Our target was the universal stress protein from Streptococcus.

Target sequence: MTQQKYENIMVAVDGSREAELAFEKGVNVALRNASRLTIAHVIDTRALQSVSTFDAEVYEDLQEEAQKLMTEYKEKAQKAGVKYVDVVIELGNPKTLLSTDIPDEHKVDLIMVGATGLNAFERLLVGSSSEYILRHAKVDLLVVRDKEKTF

Starting binder sequence: SEEDKRARILLELAFKYYDNPKGGPYIVLIKKTEEGKGKFIIEVSEEKAEKLEKELEELGFPFEVRKEYLN

In silico complex, binder last:
Amino acid sequence: MTQQKYENIMVAVDGSREAELAFEKGVNVALRNASRLTIAHVIDTRALQSVSTFDAEVYEDLQEEAQKLMTEYKEKAQKAGVKYVDVVIELGNPKTLLSTDIPDEHKVDLIMVGATGLNAFERLLVGSSSEYILRHAKVDLLVVRDKEKTF
Amino acid sequence: SEEDKRARILLELAFKYYDNPKGGPYIVLIKKTEEGKGKFIIEVSEEKAEKLEKELEELGFPFEVRKEYLN
């Protein structure tokens, strides 16, 4: 083998099924490449601002729930054998955070996302986040889709 | 604009041909233009990858299709 292809793989998770499939594939790719795995979750504050009149307490609850979810993913990846697993939770805009900010800060060289985890309507041809990431990512992008769900 | 339209068309074609055949997944790498340095990677069978490549060539996009497995 002449060279390892990926050294730090980022998987974006949001609780959707396609994001979970992307995570499972990301663990396997990380094992095959002997790479680090960065598990990223973005709390999309744009939706919260439109419905809320508050408040640090709501954000603390969301961060606490996110931390529990990310701890579960981290433990699952470690049990599968991934040696170096990082967890990143950010608040803000998923498009810019996932395509550029988090990958740059963490030296990610592969981004993995679910095709519809960030958008409910795959027939509308991919959510705006996936399109944005494709256009603006400086590193490789793997999009994962649940083929068996669509028949 | 023009780059947005090409990205959308590429994703539409990729999902049209997204496939998980028996015998295992195949990964097709599509080289981005010089604006982006990363590759776009999808899972598609070898048979459908040939059809995808033909459609990309007919559209005249400056993309390249390769067939390989993820390491």

Every structure and every effect on binding here was computed, and none was measured.

## Round 1: K32R

After K32R, predicted affinity for the target was essentially unchanged. The binder's loop residue Lys32 had rested against target Leu134 and hydrogen-bonded to its backbone. Arginine, also long and positively charged, did both jobs too. We kept the starting sequence as the working design.

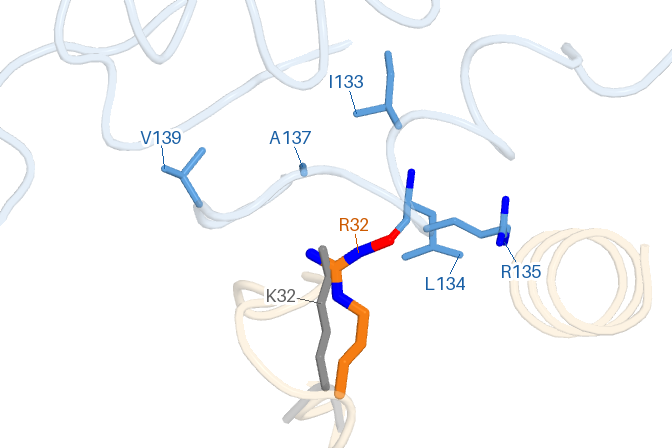
K32R near target Leu134 and Arg135, with the old side chain gray, the new one orange and target residues blue. Only one of the repeated predictions is pictured each time, with dashes for its possible hydrogen bonds; the text follows the consensus of the predictions, so the two can differ.

## Round 2: L29R

With L29R introduced, the computed verdict was a large improvement. Leu29, in the binder's first strand, had made no lasting contact. Arginine formed a salt bridge with target Asp140 and a hydrogen bond with target Gln4, probably satisfying a polar patch that leucine could not use. This became the working design.

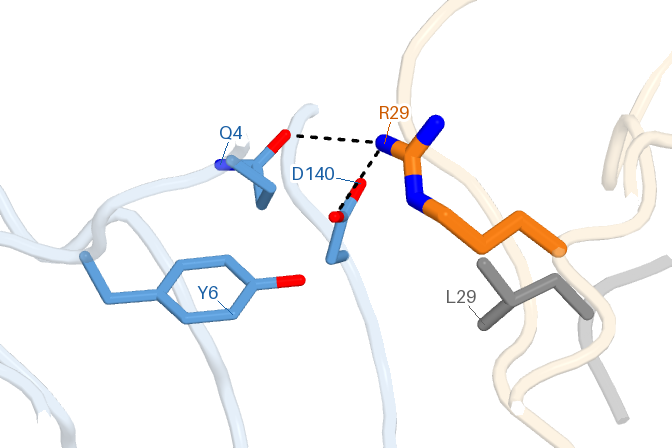
L29R with target Gln4, Tyr6 and Asp140.

## Round 3: D19N, R66V, Y69F

According to the prediction, D19N, R66V and Y69F together made the binder worse at holding the target. In the binder's third strand, Val66 lost arginine's hydrogen bond to the backbone of target Thr2. In its loops, Asn19 only grazed target Lys147, as aspartate had, while Phe69 settled against target Arg32. The missing bond may have mattered, but we could not separate the mutations, and kept none.

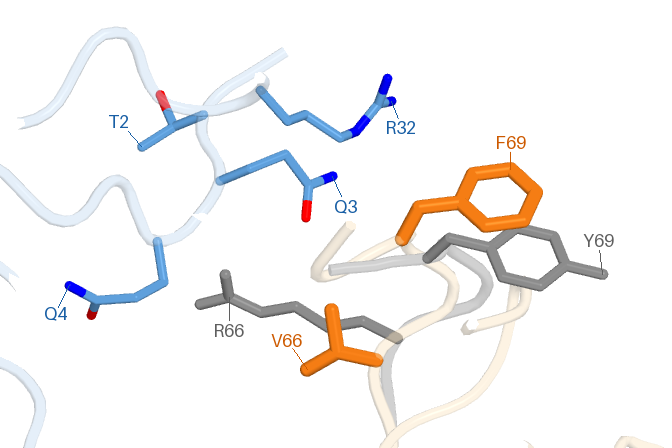
R66V and Y69F with target Thr2, Gln4 and Arg32.

## Round 4: F15L, R66V, Y69F

Modelled affinity fell sharply after F15L, R66V and Y69F. Phe15, in the binder's first helix, had packed against target Ala115, Leu118 and Arg145, and the smaller leucine lost Leu118. Val66 again gave up the bond to target Thr2, and position 69 merely brushed target Arg32 with either ring. The losses may have added up, and we dropped the set.

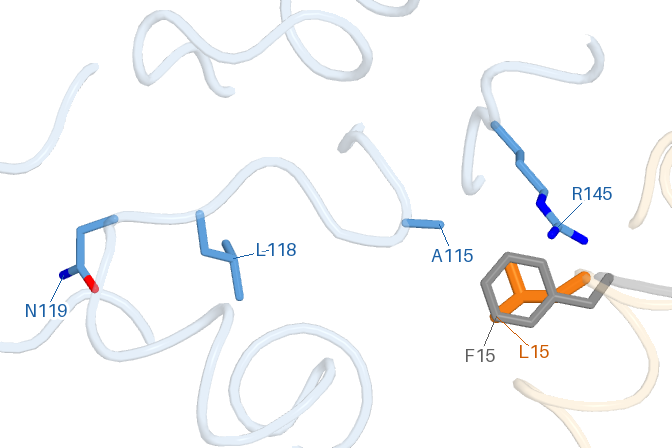
F15L with target Ala115, Leu118 and Arg145.

## Round 5: F40A, Y69D

When F40A and Y69D went in, the predicted result was severe impairment. Phe40, in the binder's second strand, had covered a hydrophobic patch formed by target Leu134, Leu141 and Val143. Alanine scarcely reached the two leucines. Asp69 gained a salt bridge with target Arg32, so the lost packing seemed the likelier cause. Neither mutation stayed.

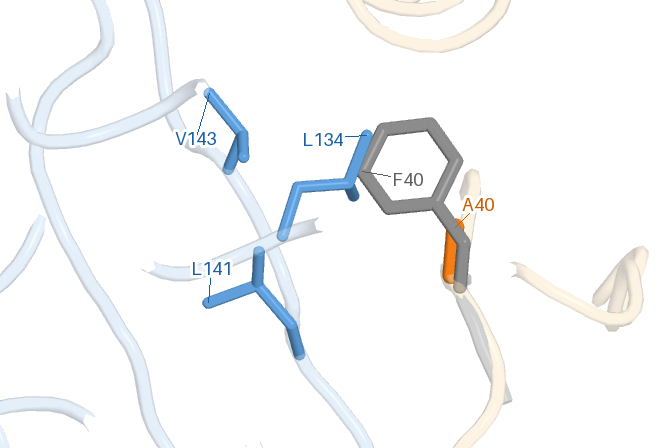
F40A with target Leu134, Leu141 and Val143.

## Round 6: F15L

By the prediction, F15L alone weakened the binder's hold. Leucine kept the backbone hydrogen bond to target Arg145 and its packing against Arg145 and Leu118, but this time lost Ala115. Apparently it filled the site less well than an aromatic ring, so the working design retained Phe15.

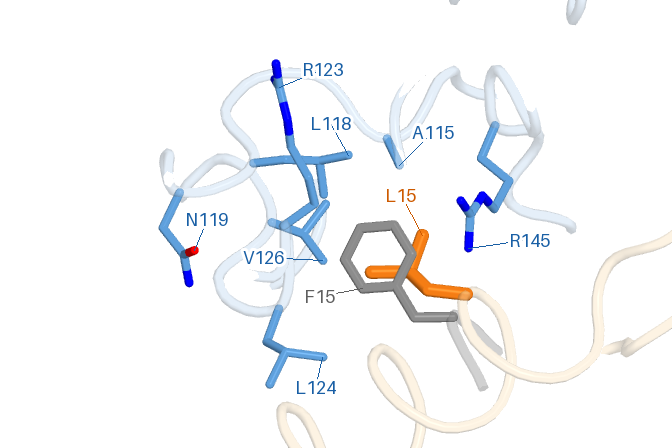
F15L with target Ala115, Leu118, Val126 and Arg145.

## Round 7: K32E, Y69F

Predicted affinity was greatly reduced after K32E and Y69F. In the working design, binder Lys32 lay against target Leu134 and donated a hydrogen bond to the backbone of target Ala137. Glutamate, shorter and unable to donate that bond, lost both contacts. Position 69 still only skimmed target Arg32, which pointed toward the charge reversal. We discarded the pair.

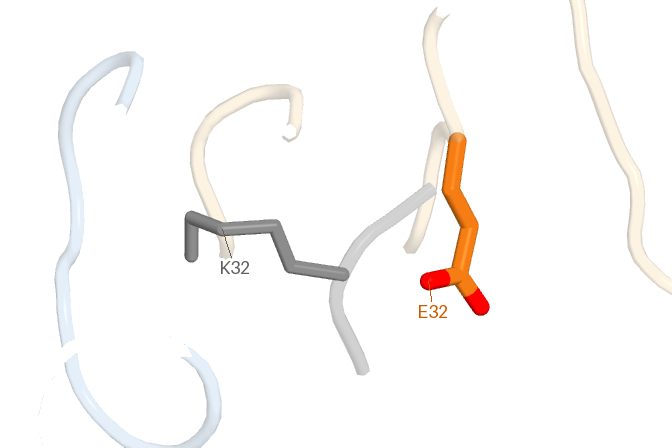
K32E, with the old binder overlaid on the new pose and no target residue near enough to draw.

## Round 8: Y18Q, R66V, E68P

With Y18Q, R66V and E68P introduced, the computed verdict was improvement. The binder's loop residue Tyr18 had contacted target Arg145 and Lys147. Glutamine instead packed against target Leu142 and hydrogen-bonded to the backbone of Val143.

Val66 traded arginine's hydrogen bond for packing against target Thr2 and Gln4. Pro68 lightly touched target Gln3, Gln4 and Arg32, where glutamate had made no stable contact. Proline may have stiffened this end of the binder, but the credit belonged to the set, and all three entered the working design.

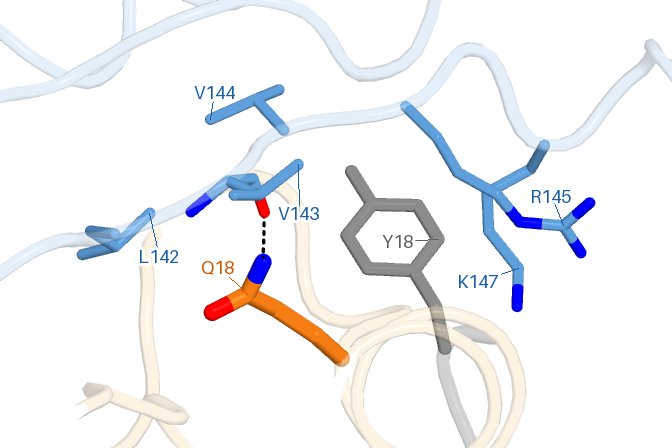
Y18Q with target Leu142, Val143, Arg145 and Lys147.

## Round 9: R29L, Y69G

The prediction was that R29L and Y69G left the binder worse at holding the target. Leu29 surrendered the salt bridge to target Asp140 and the hydrogen bond to Gln4. Binder Tyr69 had by now paired its backbone with target Gln4 and packed against Lys5 and Asn33, and flexible glycine kept none of this. Either loss could have contributed, and we kept neither mutation.

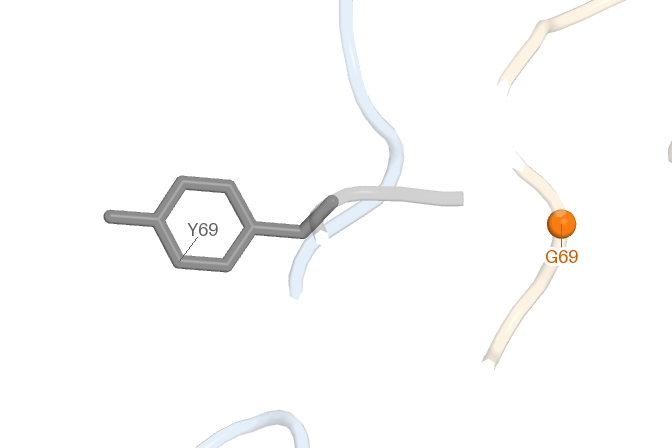
Y69G, with the old binder laid over the new pose and no target residue within drawing range.

## Round 10: L11Q, I41V, E43V

Computed affinity declined after L11Q, I41V and E43V. In the binder's first helix, Gln11 exchanged leucine's packing against target Leu134 and Val143 for a hydrogen bond to Ser130. In its second strand, Val41 kept the backbone pairing with target Leu141 but no longer packed against it, and Val43 lost glutamate's salt bridges to target Lys25 and Arg32. One new bond apparently could not repay those losses, so the working design stood.

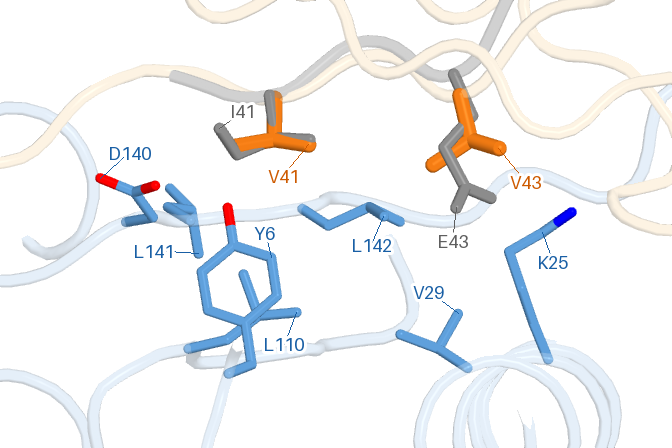
I41V and E43V with target Lys25, Asp140, Leu141 and Leu142.

## Round 11: R29Y

Once R29Y was introduced, the predicted impairment was large. Tyrosine made only glancing contact with target Gln4, Tyr6 and Asp140, and both of arginine's polar interactions disappeared. This single mutation suggested that the site called for positive charge and reach, which bulk and a hydroxyl could not replace. Arg29 stayed.

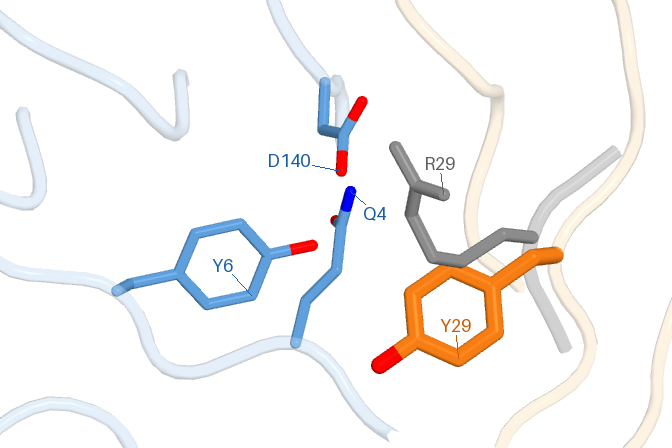
R29Y with target Gln4, Tyr6 and Asp140.

## Round 12: Q18M, I41L

According to the prediction, Q18M and I41L loosened the binder's grip. Methionine cannot donate glutamine's side-chain hydrogen bond to target Val143, and it shifted from Leu142 toward Val143, Arg145 and Lys147. Leu41 preserved isoleucine's contacts with target Asp140, Leu141 and Leu142. That made position 18 the stronger suspect, though we set both mutations aside.

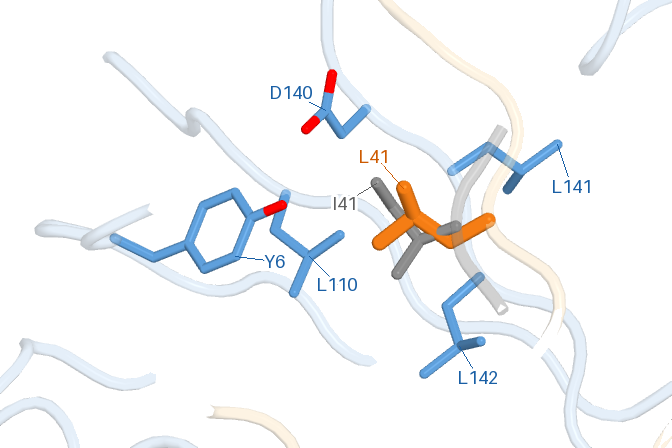
I41L with target Asp140, Leu141 and Leu142.

## Round 13: K32W, E43V

Modelled affinity dropped steeply after K32W and E43V. Binder Trp32 kept the contacts with target Leu134 and added packing against Arg135, but lost lysine's hydrogen bond to Ala137. Val43 still lay against target Leu142, without the salt bridges to Lys25 and Arg32. Extra hydrophobic surface seemed a poor trade for these charged groups, and the pair was dropped.

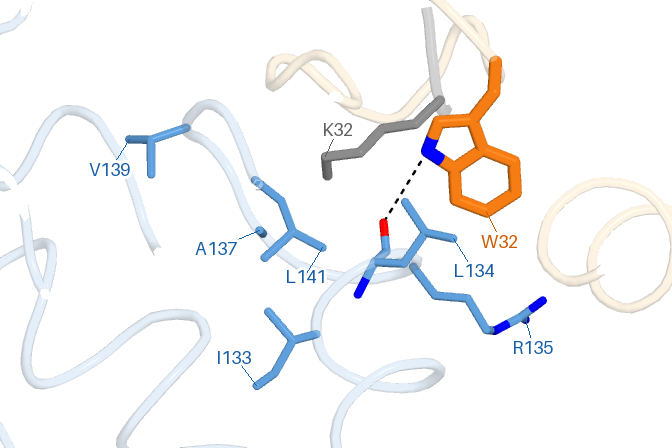
K32W with target Leu134, Arg135 and Ala137.

## Round 14: Y69F

With Y69F introduced alone, the computed verdict was no real change. Phenylalanine preserved the backbone pairing with target Gln4 and the packing against Lys5 and Asn33. The hydroxyl therefore looked dispensable in this setting, but with nothing gained, the working design kept Tyr69.

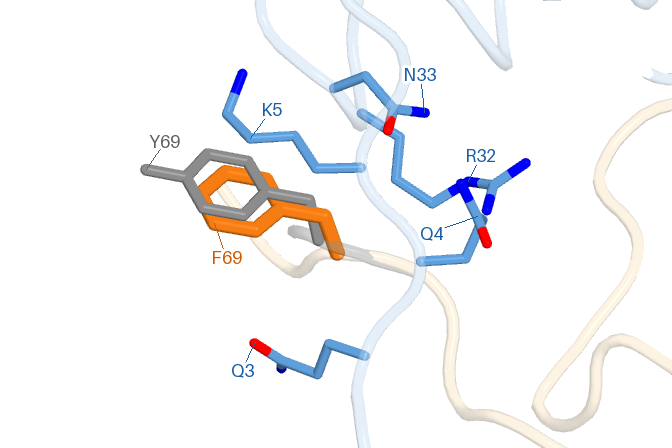
Y69F with target Gln4, Lys5 and Asn33.

## Round 15: F15W, D19N

By the prediction, F15W and D19N made the binder better at holding the target. Trp15 packed against target Arg145, giving up phenylalanine's contacts with Ala115 and Val126. Asn19 made a backbone hydrogen bond to target Lys25, whereas aspartate had only grazed Lys147. A broad indole ring can suit an arginine neighbor, but the contacts did not clearly explain the gain. Both mutations joined the working design.

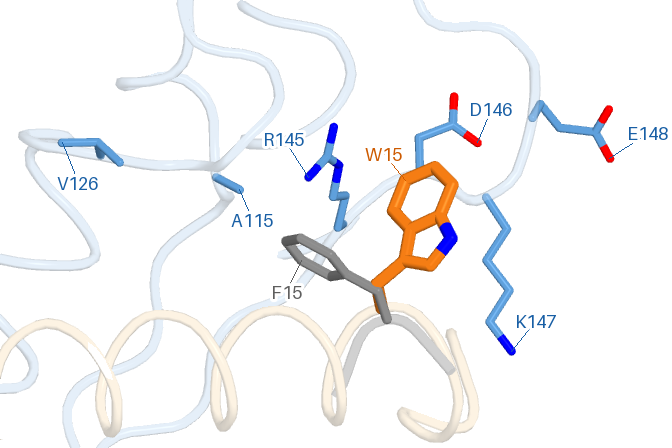
F15W with target Ala115, Val126 and Arg145.

## Round 16: E12L, R29G, Y69F

Predicted affinity was much lower after E12L, R29G and Y69F. The binder's helical position 12 had no lasting target contact before or after. Gly29 lost the links to target Gln4 and Asp140. Phe69 moved onto target Tyr6 and Val29, abandoning its backbone bonds to Gln3 and Gln4. Since Y69F alone had been neutral, losing the arginine was the likeliest cause. We kept none.

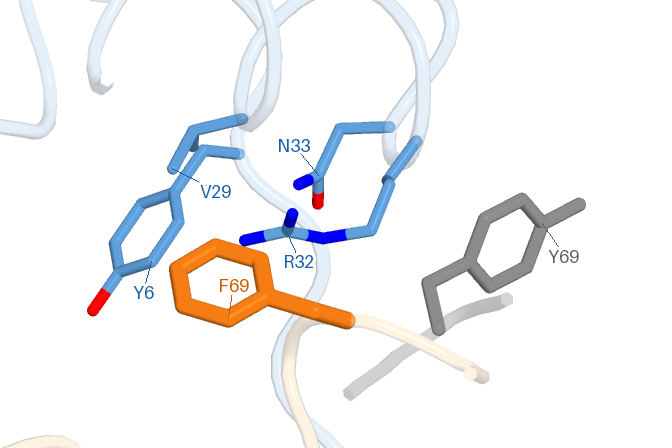
Y69F with target Tyr6, Val29 and Asn33, the old binder overlaid on the new pose.

## Round 17: Q18E, F40I, E43L

When Q18E, F40I and E43L went in, the computed verdict was heavy impairment. Glu18 gained a salt bridge to target Lys25 but lost the hydrogen bond to Val143. Ile40 hardly reached the hydrophobic patch that phenylalanine had covered, and Leu43 forfeited the salt bridges to target Lys25 and Arg32. With three sites disturbed, we could not assign the blame, and the working design stood.

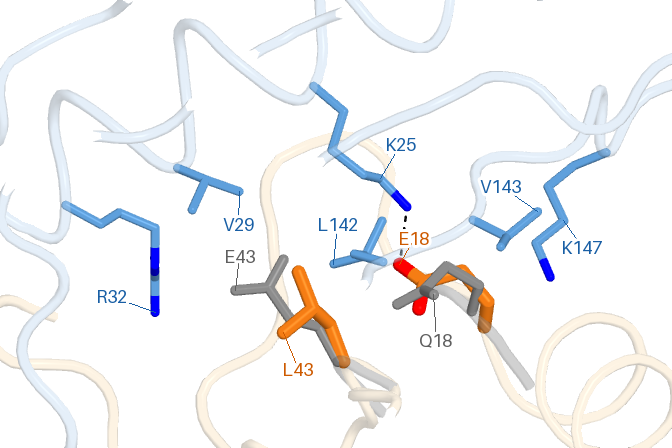
Q18E and E43L with target Lys25, Arg32, Leu142 and Val143.

## Round 18: K22M, K39Y, L70E

According to the prediction, K22M, K39Y and L70E, all in binder loops, left the hold about the same. At position 22, the backbone hydrogen bond moved from target Arg32 to Lys25, and methionine packed against Asn28. Tyr39 kept lysine's bonds to target Asp140 and Leu141, which used the binder's backbone. Glu70 lost leucine's backbone pairing with target Arg32, but binder Asn71 took it over, perhaps compensating. We did not adopt the set.

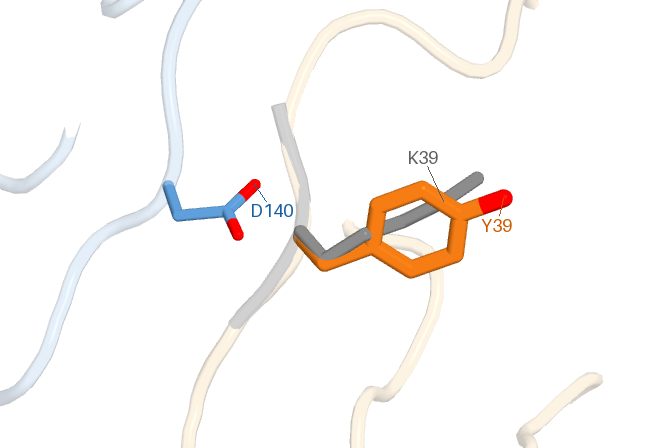
K39Y beside target Asp140.

## Round 19: R29Y, K37N, F40I

Modelled affinity fell a long way after R29Y, K37N and F40I. Tyr29 exchanged arginine's polar interactions for packing against target Tyr6, Leu110 and Leu142. The binder's loop residue Asn37 lost lysine's faint contact with target Ala137 and Lys138, and Ile40 left its hydrophobic patch altogether. The binder also shifted on the target, plausibly because two anchors had gone at once. We kept none of these.

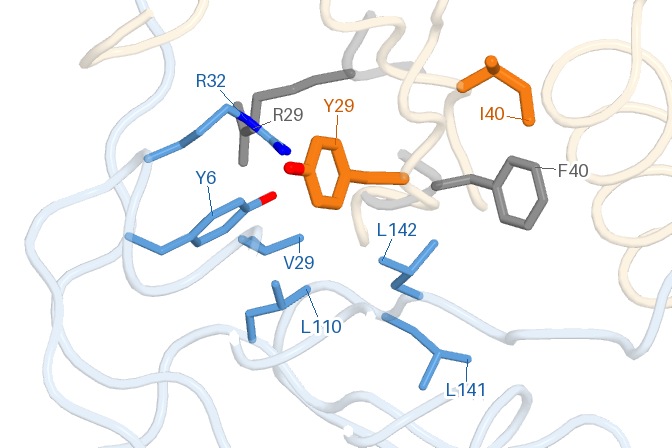
R29Y and F40I with target Tyr6, Leu110, Leu141 and Leu142, the old binder laid over the new pose.

## What the predictions favored

The best design came from round 15 and carried F15W, Y18Q, D19N, L29R, R66V and E68P. It was predicted to bind far better than the start, with a confidently modelled interface.

Final binder sequence: SEEDKRARILLELAWKYQNNPKGGPYIVRIKKTEEGKGKFIIEVSEEKAEKLEKELEELGFPFEVVKPYLN

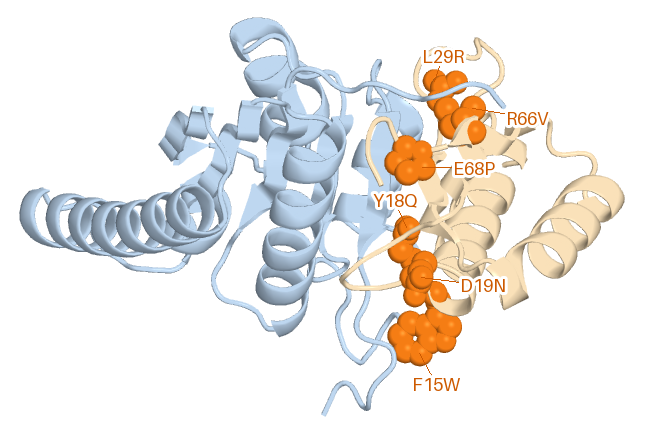
The final complex, with the target pale blue, the binder pale orange and side chains that differ from the start as orange spheres.

The predictions most clearly favored arginine at binder position 29, reaching target Asp140 and Gln4. They also favored an aromatic ring at 15 against target Arg145, and lysine or arginine at 32 beside the backbone of target Leu134.

On the evidence of combined mutations, they favored Phe40 and Leu11 over the hydrophobic patch around target Leu134 and Val143, with binder residues 39 and 41 pairing their backbones with target Leu141. Glutamine suited position 18, donating a hydrogen bond to target Val143, and glutamate suited 43, facing target Lys25 and Arg32. Near the target's N-terminus, Val66 and Pro68 accompanied a gain, and either tyrosine or phenylalanine served at 69.

The changes to avoid, by these predictions, were removing the charge at 29 or 43, reversing it at 32, shrinking the rings at 15 or 40, and making position 11 polar.